# Stepwise changes to a minibinder against a rhodanese-like protein

The target was a bacterial rhodanese-like domain-containing protein.

Target sequence: MISANNHVATTSRQSTHHERPSLYGDKTPQETWDMLASQPDAVLIDVRSSAEWSYVGVPDLSGVSREISLIAWQEFPGMAVNPNFVEQVKGIAPDPATPLLFLCRSGVRSQSAADAVMAAGYTACFNVLEGFEGDKNDAGHRGAAGGWKFRGLPWKQR

Starting binder sequence: MSEEEQRRIVDALYDIMDDMDAEEQERILRSNPRMRELYRRYKAEGSSPDIAIIAEMLEILLQLLR

A model of the two together, with the target as the first chain:
């Protein structure tokens, strides 16, 4: 089956269904919350930037007895990948069997973050669909069509 | 400045940055001394960047793209 090779080269549209032996798991924001509530060792990692954490807000995990882990996937500006990202993840979750969920603005950066951590030997990596703010709606507004905030999950300004 | 305005500034900056690749961003930094200075200050402020730095970066990008 070779048609998947062409799609990999052009887009990540089917990033969860490659010919690779292991596929990334996807979780909705609500499934992420439920997983944190039912699995005490699961960790949610927000991979956005410090500007986003400071001015857009962060998930509030106190209701599931967790704290959000803040580890930027890319530096701003210049959008260079954080060279210490995988080591910082290992610092908070040294067991490679730890369930890890990755959250960004709309689901794109967190997909890349999940790929990198899985390549480092982690076995339970999940991308949080829609991210914190989701995509813009037809009027150009975020948070009105999807995302952690739109789905009504707890969040706070810092 | 209101929290809503601060959020809109950050969102607008990331909307612009998401449309550029790293090479394009580096070209802007190389060609714009003020943007390089703002980037240096942003990095130095770590986890609590001043919104004024972010707002000026956005203003410069809007002028350069227009």
């Amino acid at each position: 089956m070779i048609s998947a090779n062409n799609h990999v080269a052009t887009t990540s549209r089917q990033s969860t269904h490659h010919e690779r032996p292991s596929l990334y798991g996807d979780k909705t924001p609500q499934e992420t919350w439920d997983m944190l509530a039912s699995q005490p060792d699961a960790v949610l990692i927000d991979v956005r930037s410090s500007a986003e954490w400071s001015y857009v807000g962060v998930p509030d995990l106190s209701g599931v007895s967790r704290e959000i882990s803040l580890i930027a996937w890319q530096e701003f500006p210049g959008m260079a990948v954080n060279p210490n990202f995988v080591e910082q993840v290992k610092g908070i979750a040294p067991d490679p069997a730890t369930p890890l969920l990755f959250l960004c603005r709309s689901g794109v950066r967190s997909q890349s973050a999940a790929d990198a951590v899985m390549a480092a030997g982690y076995t339970a990596c999940f991308n949080v669909l829609e991210g914190f703010e989701g995509d813009k709606n037809d009027a150009g507004h975020r948070g009105a069509a999807g995302g952690w905030k739109f789905r009504g999950l707890p969040w706070k300004q810092r | 400045m209101s929290e809503e305005e601060q959020r809109r500034i950050v969102d607008a900056l990331y909307d612009i940055m998401d449309d550029m690749d790293a090479e394009e961003q580096e070209r802007i930094l190389r060609s714009n001394p003020r943007m390089r200075e703002l980037y240096r200050r942003y990095k130095a402020e770590g986890s609590s960047p001043d919104i004024a730095i972010i707002a000026e970066m956005l203003e410069i990008l809007l002028q350069l793209l227009r």

Every structure and binding effect described here was computed, and none was measured.

1. The first step, Q25V+Y39L+K43Y, took the starting binder as its reference. Binder Q25, on helix 2, hydrogen-bonded to the target backbone at G78 and M79. On helix 3, Y39 lay against target F76 and P77, bonding to the latter's backbone, and K43 paired with target E75. Predicted binding was essentially unchanged, so the reference stayed. V25 and L39 kept some packing without their hydrogen bonds, while Y43 reached target F76 and P77 and bonded to the F76 backbone, perhaps offsetting the losses.

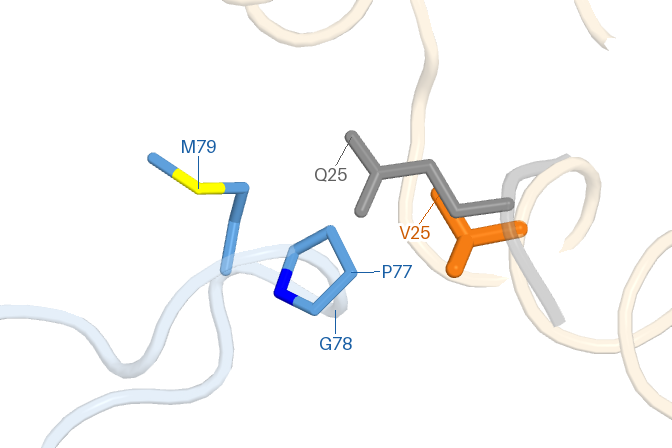
Q25V is shown with the old side chain in gray, the new one in orange, and target P77, G78 and M79 in blue. The close-ups each come from a single predicted structure, whose polar contacts are dashed; the discussion ignores those that don't recur across predictions.

2. E3P+R7E changed the start of helix 1. E3 had no lasting target contact, whereas R7 rested on target V56, near the positive charge of K149. The variant was predicted to bind more tightly and became the reference. E7 kept the V56 contact and formed a salt bridge to K149, though it sat near target E133. Turning repulsion into attraction was the likely benefit, but a contribution from P3, still off the interface, could not be excluded.

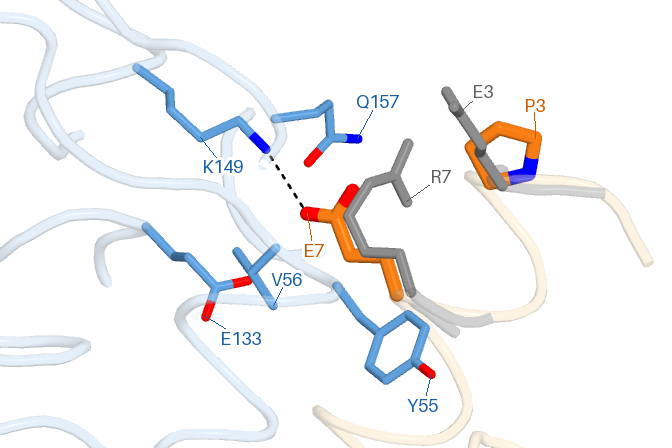
E3P+R7E is shown with target Y55, V56, E133 and K149.

3. Y42Q replaced a helix 3 tyrosine that hydrogen-bonded to target S50 and the backbone of A51. The change was predicted to be advantageous and was carried forward. Q42 lay against target F76 and P77 instead, and binder P49 also reached F76, while the backbone of binder G46 and S47 lost its bonds to target S50 and S54. The new packing apparently outweighed those polar contacts.

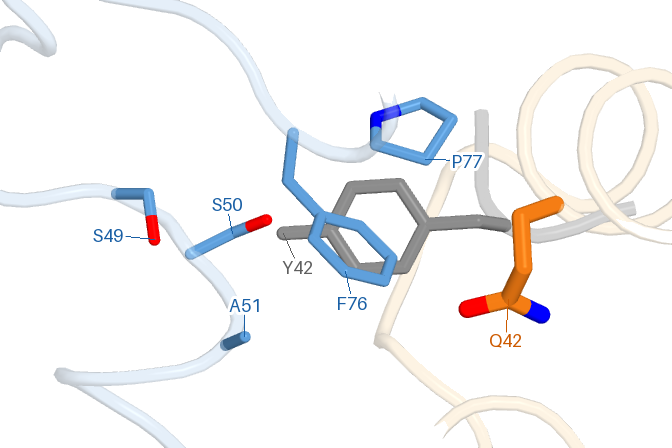
Y42Q appears among target S50, A51, F76 and P77.

4. In Y14N+D50S, the outgoing helix 1 tyrosine hydrogen-bonded to target S49 and touched E52, M79 and R109, while binder loop residue D50 only grazed target Y55. This pair was predicted to bind more weakly and was dropped. The binder shifted on the target, N14 bonded to target R105, and the new serine had no lasting contact. Asparagine was probably too short to fill the tyrosine's place, although the loop change may also have mattered.

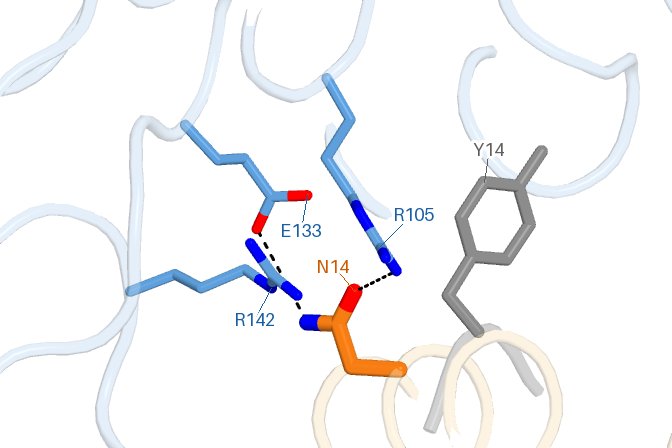
Y14N is shown near target R105, E133 and R142, with the old binder laid onto the new pose.

5. V10M+D18Q altered helix 1, where V10 nestled among target A51, E52, Y55 and V56, and D18 formed a salt bridge with target R105. The combination was predicted to be severely damaging, leaving the reference in place. M10 no longer touched E52, and Q18 held R105 by a hydrogen bond without charge pairing. A long side chain in a site suited to valine, the missing charge, or both could have been responsible.

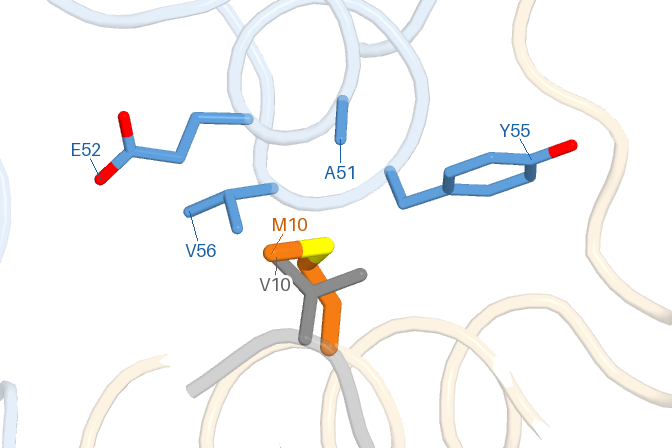
V10M is drawn with target A51, E52, Y55 and V56.

6. I54L exchanged a helix 4 residue lying against target Y55 and F76 for its isomer. The resulting binder was predicted to bind more weakly, so isoleucine stayed. Leucine touched the same aromatic residues, and the contacts therefore did not explain the loss. The position of the side-chain branch may have affected the fit.

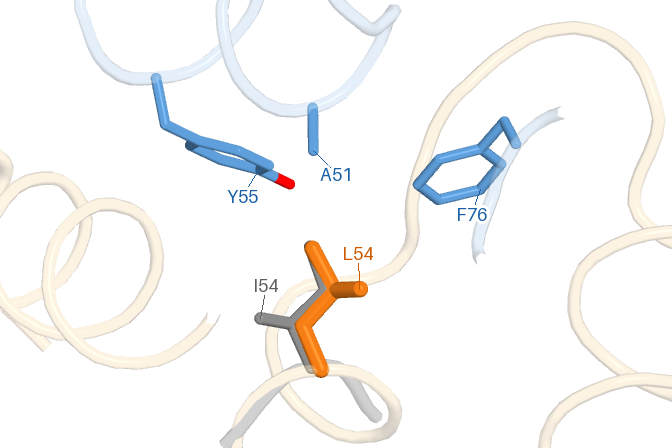
I54L is shown beside target A51, Y55 and F76.

7. P49G affected the loop before helix 4, where the proline touched target S50, A51 and F76 and its backbone bonded to Y55. Predicted to bind far more weakly, the variant was discarded. G49 kept only the backbone bond. Binder Q42 and I54 also lost target F76, although binder L13, M17 and M57 gained it. Removing the ring probably cost both packing and loop rigidity.

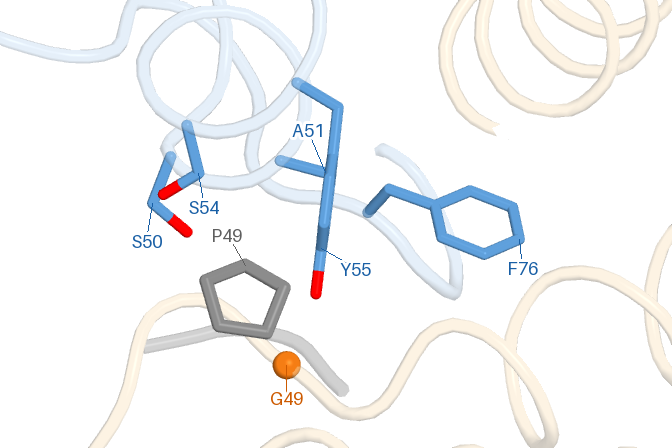
P49G appears with target S50, A51, Y55 and F76.

8. D18E lengthened the helix 1 acid that paired with target R105. It was predicted to be advantageous and entered the reference. E18 formed salt bridges with both target R105 and R109, and binder Y14 gained contact with target F76. The extra methylene probably let the carboxylate reach further into this basic patch.

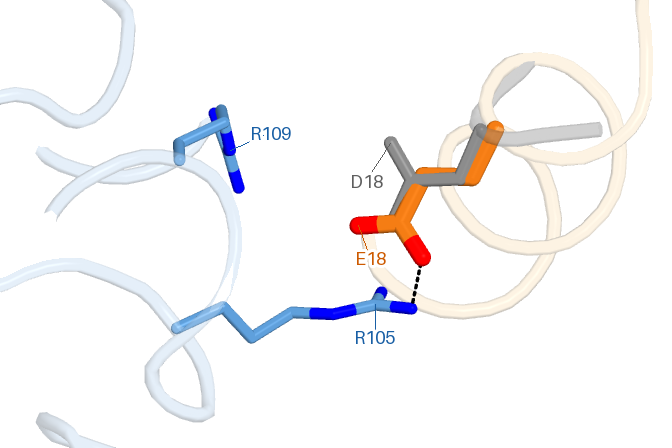
D18E is shown with target R105 and R109.

9. Y14E+N32S+I54L spanned helix 1, a loop and helix 4. Y14 bonded to target S49 and touched A51, E52, F76 and M79; binder N32 had no lasting contact; and I54 met target Y55 and F76. Together the changes were predicted to be damaging, and none was kept at this step. E14 preserved the S49 bond but lost A51 and brought its charge close to E52. S32 stayed off the target, and L54 kept the same partners. Because I54L had been unfavorable alone, the loss could not be assigned to the glutamate.

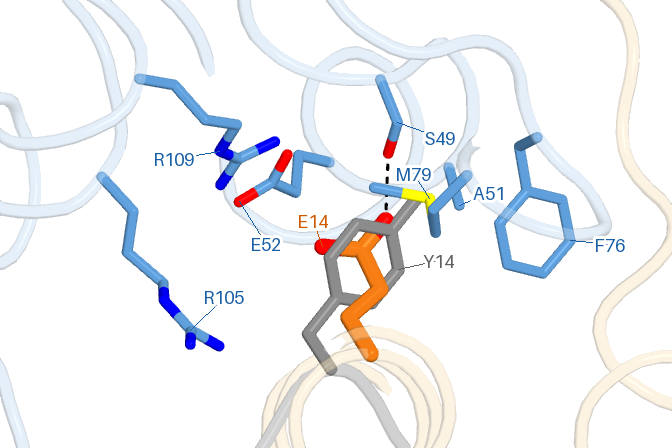
Y14E is drawn among target S49, A51, E52, F76 and M79.

10. L13F+P49Q replaced a helix 1 leucine that brushed target F76 and the loop proline seated against target S50, A51, S54, Y55 and F76. The variant was predicted to bind much more weakly and was set aside. F13 reached target P77. Q49 kept the backbone bond to Y55 and added a hydrogen bond to S50, but lost S54 and F76. Given step 7, removing the proline was the likelier cause.

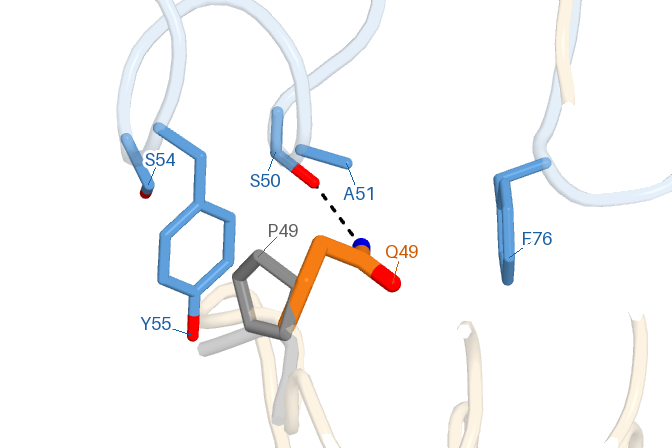
P49Q is shown against target S50, A51, S54, Y55 and F76.

11. D15E+M57H changed a helix 1 aspartate paired with target R105, K136 and R142, and a helix 4 methionine at the edge of target F76 and P77. The pair was predicted to be very damaging, and the reference stood. The binder could not be placed reliably on the target, so there were no new contacts to explain the result or to separate the changes.

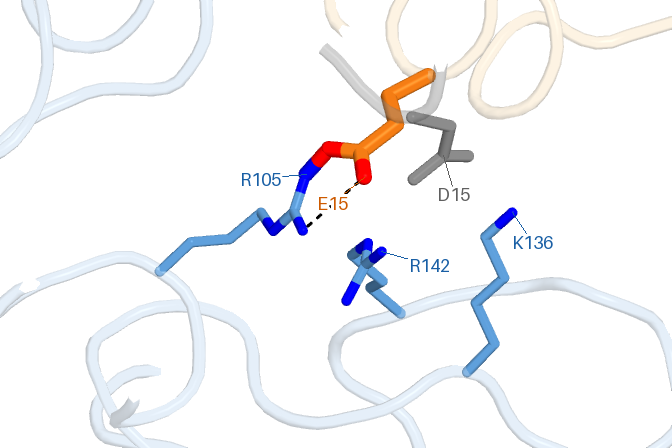
D15E appears with target R105, K136 and R142.

12. L13Y+Y14E+S47L changed neighbors on helix 1 and a loop serine. L13 and S47 only skimmed target F76 and S50, respectively, while Y14 bonded to target S49 and touched A51, E52, F76 and M79. This design was predicted to bind more tightly and took over as the reference. Y13 lay against target F76 and P77 and hydrogen-bonded to the P77 backbone. E14 kept S49, E52 and M79, and L47 remained peripheral. Y13, combining an aromatic ring with a hydroxyl donor, was a plausible source of the gain, but it was never tested alone.

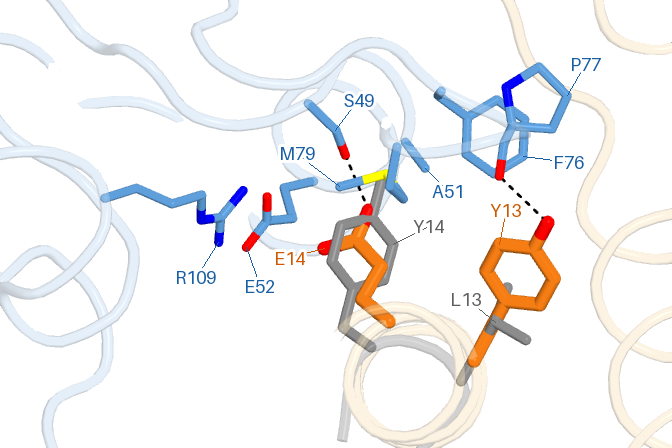
L13Y+Y14E is shown with target S49, E52, F76, P77 and M79.

13. D15S+I51M replaced the aspartate paired with target R105, K136 and R142, and a helix 4 isoleucine that held target Y55 through packing and a backbone bond. The changes were predicted to be tolerated but brought no gain, and were not adopted. M51 kept those Y55 contacts, while S15 made only glancing contact with R105. The salt bridges of D15 thus seemed dispensable, unless the methionine compensated for them.

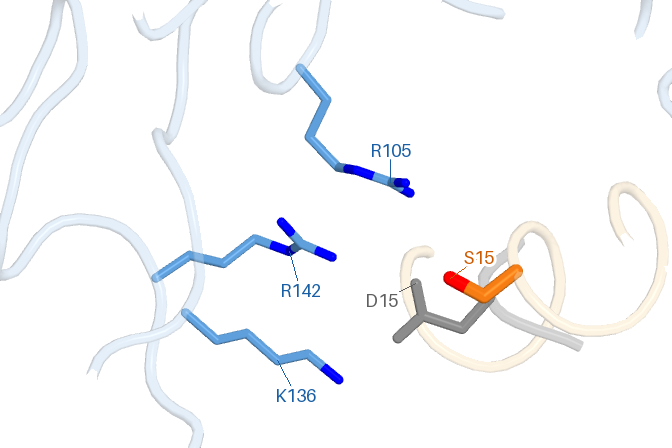
D15S is drawn near target R105, K136 and R142.

14. Q6K+I28V+K43Q involved helices 1, 2 and 3. Q6 leaned on target Y55, I28 had no persistent contact, and K43 touched target P77. The set was predicted to be advantageous and was retained. K6 and Q43 kept the same partners, and V28 stayed off the target. Elsewhere, target K136 switched its salt bridge from binder D15 to D11, and binder E18 left target R105 and touched Q74. These contacts offered no clear reason for the gain.

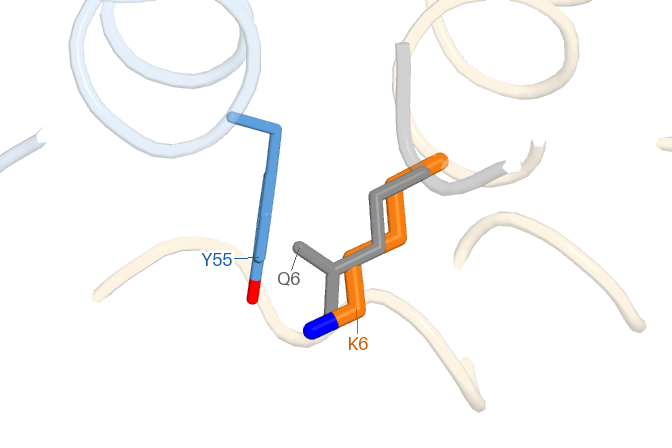
Q6K is shown beside target Y55.

15. E7Y+I51V changed the glutamate that touched target V56 and paired with K149, along with the isoleucine on target Y55. The binder was predicted to bind far more weakly, so both changes were rejected. Y7 kept V56 and hydrogen-bonded to target E133 but could not form the salt bridge, while V51 retained its Y55 contacts. Losing the charge pair was an explanation consistent with step 2, though the smaller valine may have contributed.

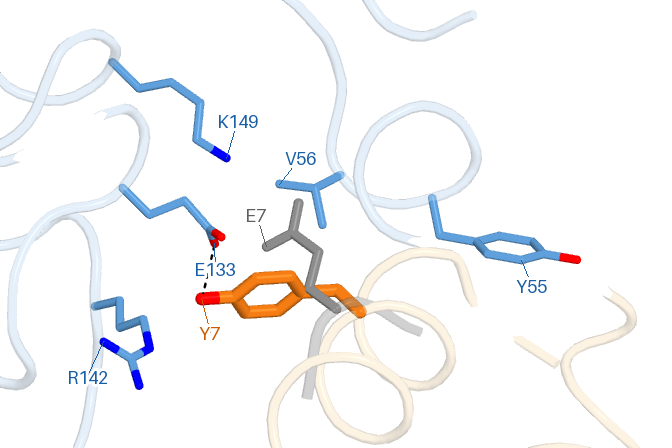
E7Y appears with target Y55, V56, E133 and K149.

16. K6I+D15Y replaced the helix 1 lysine resting on target Y55 and the aspartate now paired with target R105. This was predicted to be strongly damaging, and the reference was unchanged. I6 still touched Y55, but Y15 found no stable partner, and binder V10 and D11 lost packing against target E52 and R142, respectively. Since serine had been tolerated at position 15, tyrosine's bulk or the change at position 6 seemed likelier causes than the lost salt bridge alone.

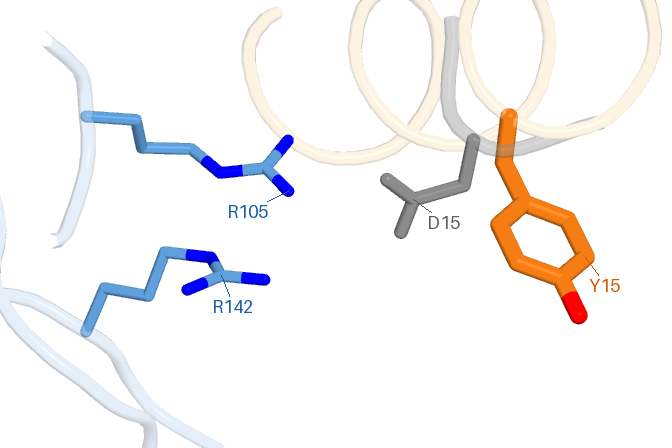
D15Y is shown with target R105 and R142.

17. E14G removed the side chain that bonded to target S49 and touched E52 and M79. The glycine variant was predicted to bind more weakly and was not kept. G14 made no lasting contact, and a new salt bridge from binder E18 to target R109 evidently did not compensate. The lost contacts, perhaps with glycine's tendency to loosen helices, probably outweighed any relief from repulsion by E52.

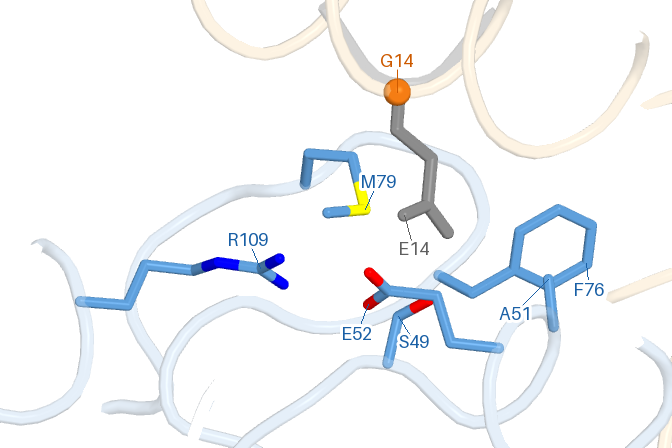
E14G is drawn with target S49, E52, M79 and R109.

The best design was the reference from step 14, carrying E3P+Q6K+R7E+L13Y+Y14E+D18E+I28V+Y42Q+K43Q+S47L. It was predicted to bind far more tightly than the starting binder, and its interface was modelled with confidence.

Final binder sequence: MSPEEKERIVDAYEDIMEDMDAEEQERVLRSNPRMRELYRRQQAEGLSPDIAIIAEMLEILLQLLR

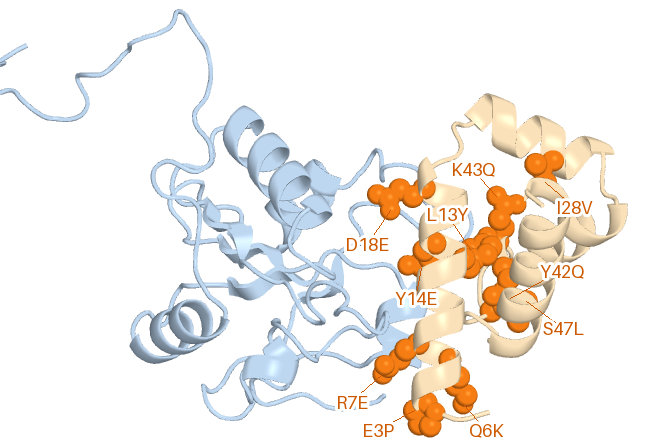
The whole final complex is shown with the target in pale blue, the binder in pale orange, and side chains that differ from the start as orange spheres.

Against the target surface formed by A51, Y55 and F76, the predictions favored compact nonpolar binder residues: V10, P49, I51 and I54. The evidence was clearest for P49 and I54, each tested alone, whereas position 51 also accepted methionine. Along the target loop from F76 to M79, they favored side chains that could pack and, in some cases, bond to its backbone, as binder Y13, Q25 and Y39 did, supported by M17, Q42 and Q43.

The predictions also favored an acidic face on helix 1. Binder E7 faced target K149, and D11 engaged target R105, K136 and R142. Glutamate was preferred to aspartate at binder position 18, although its salt bridges did not persist in the final model. Position 14 suited a side chain able to reach target S49 and M79, and position 15 a small polar one. The clearest things to avoid were losing P49, leucine at 54 and glycine at 14. Methionine at 10, tyrosine at 7 and larger residues at 15 were also suspect, but were seen only alongside other changes.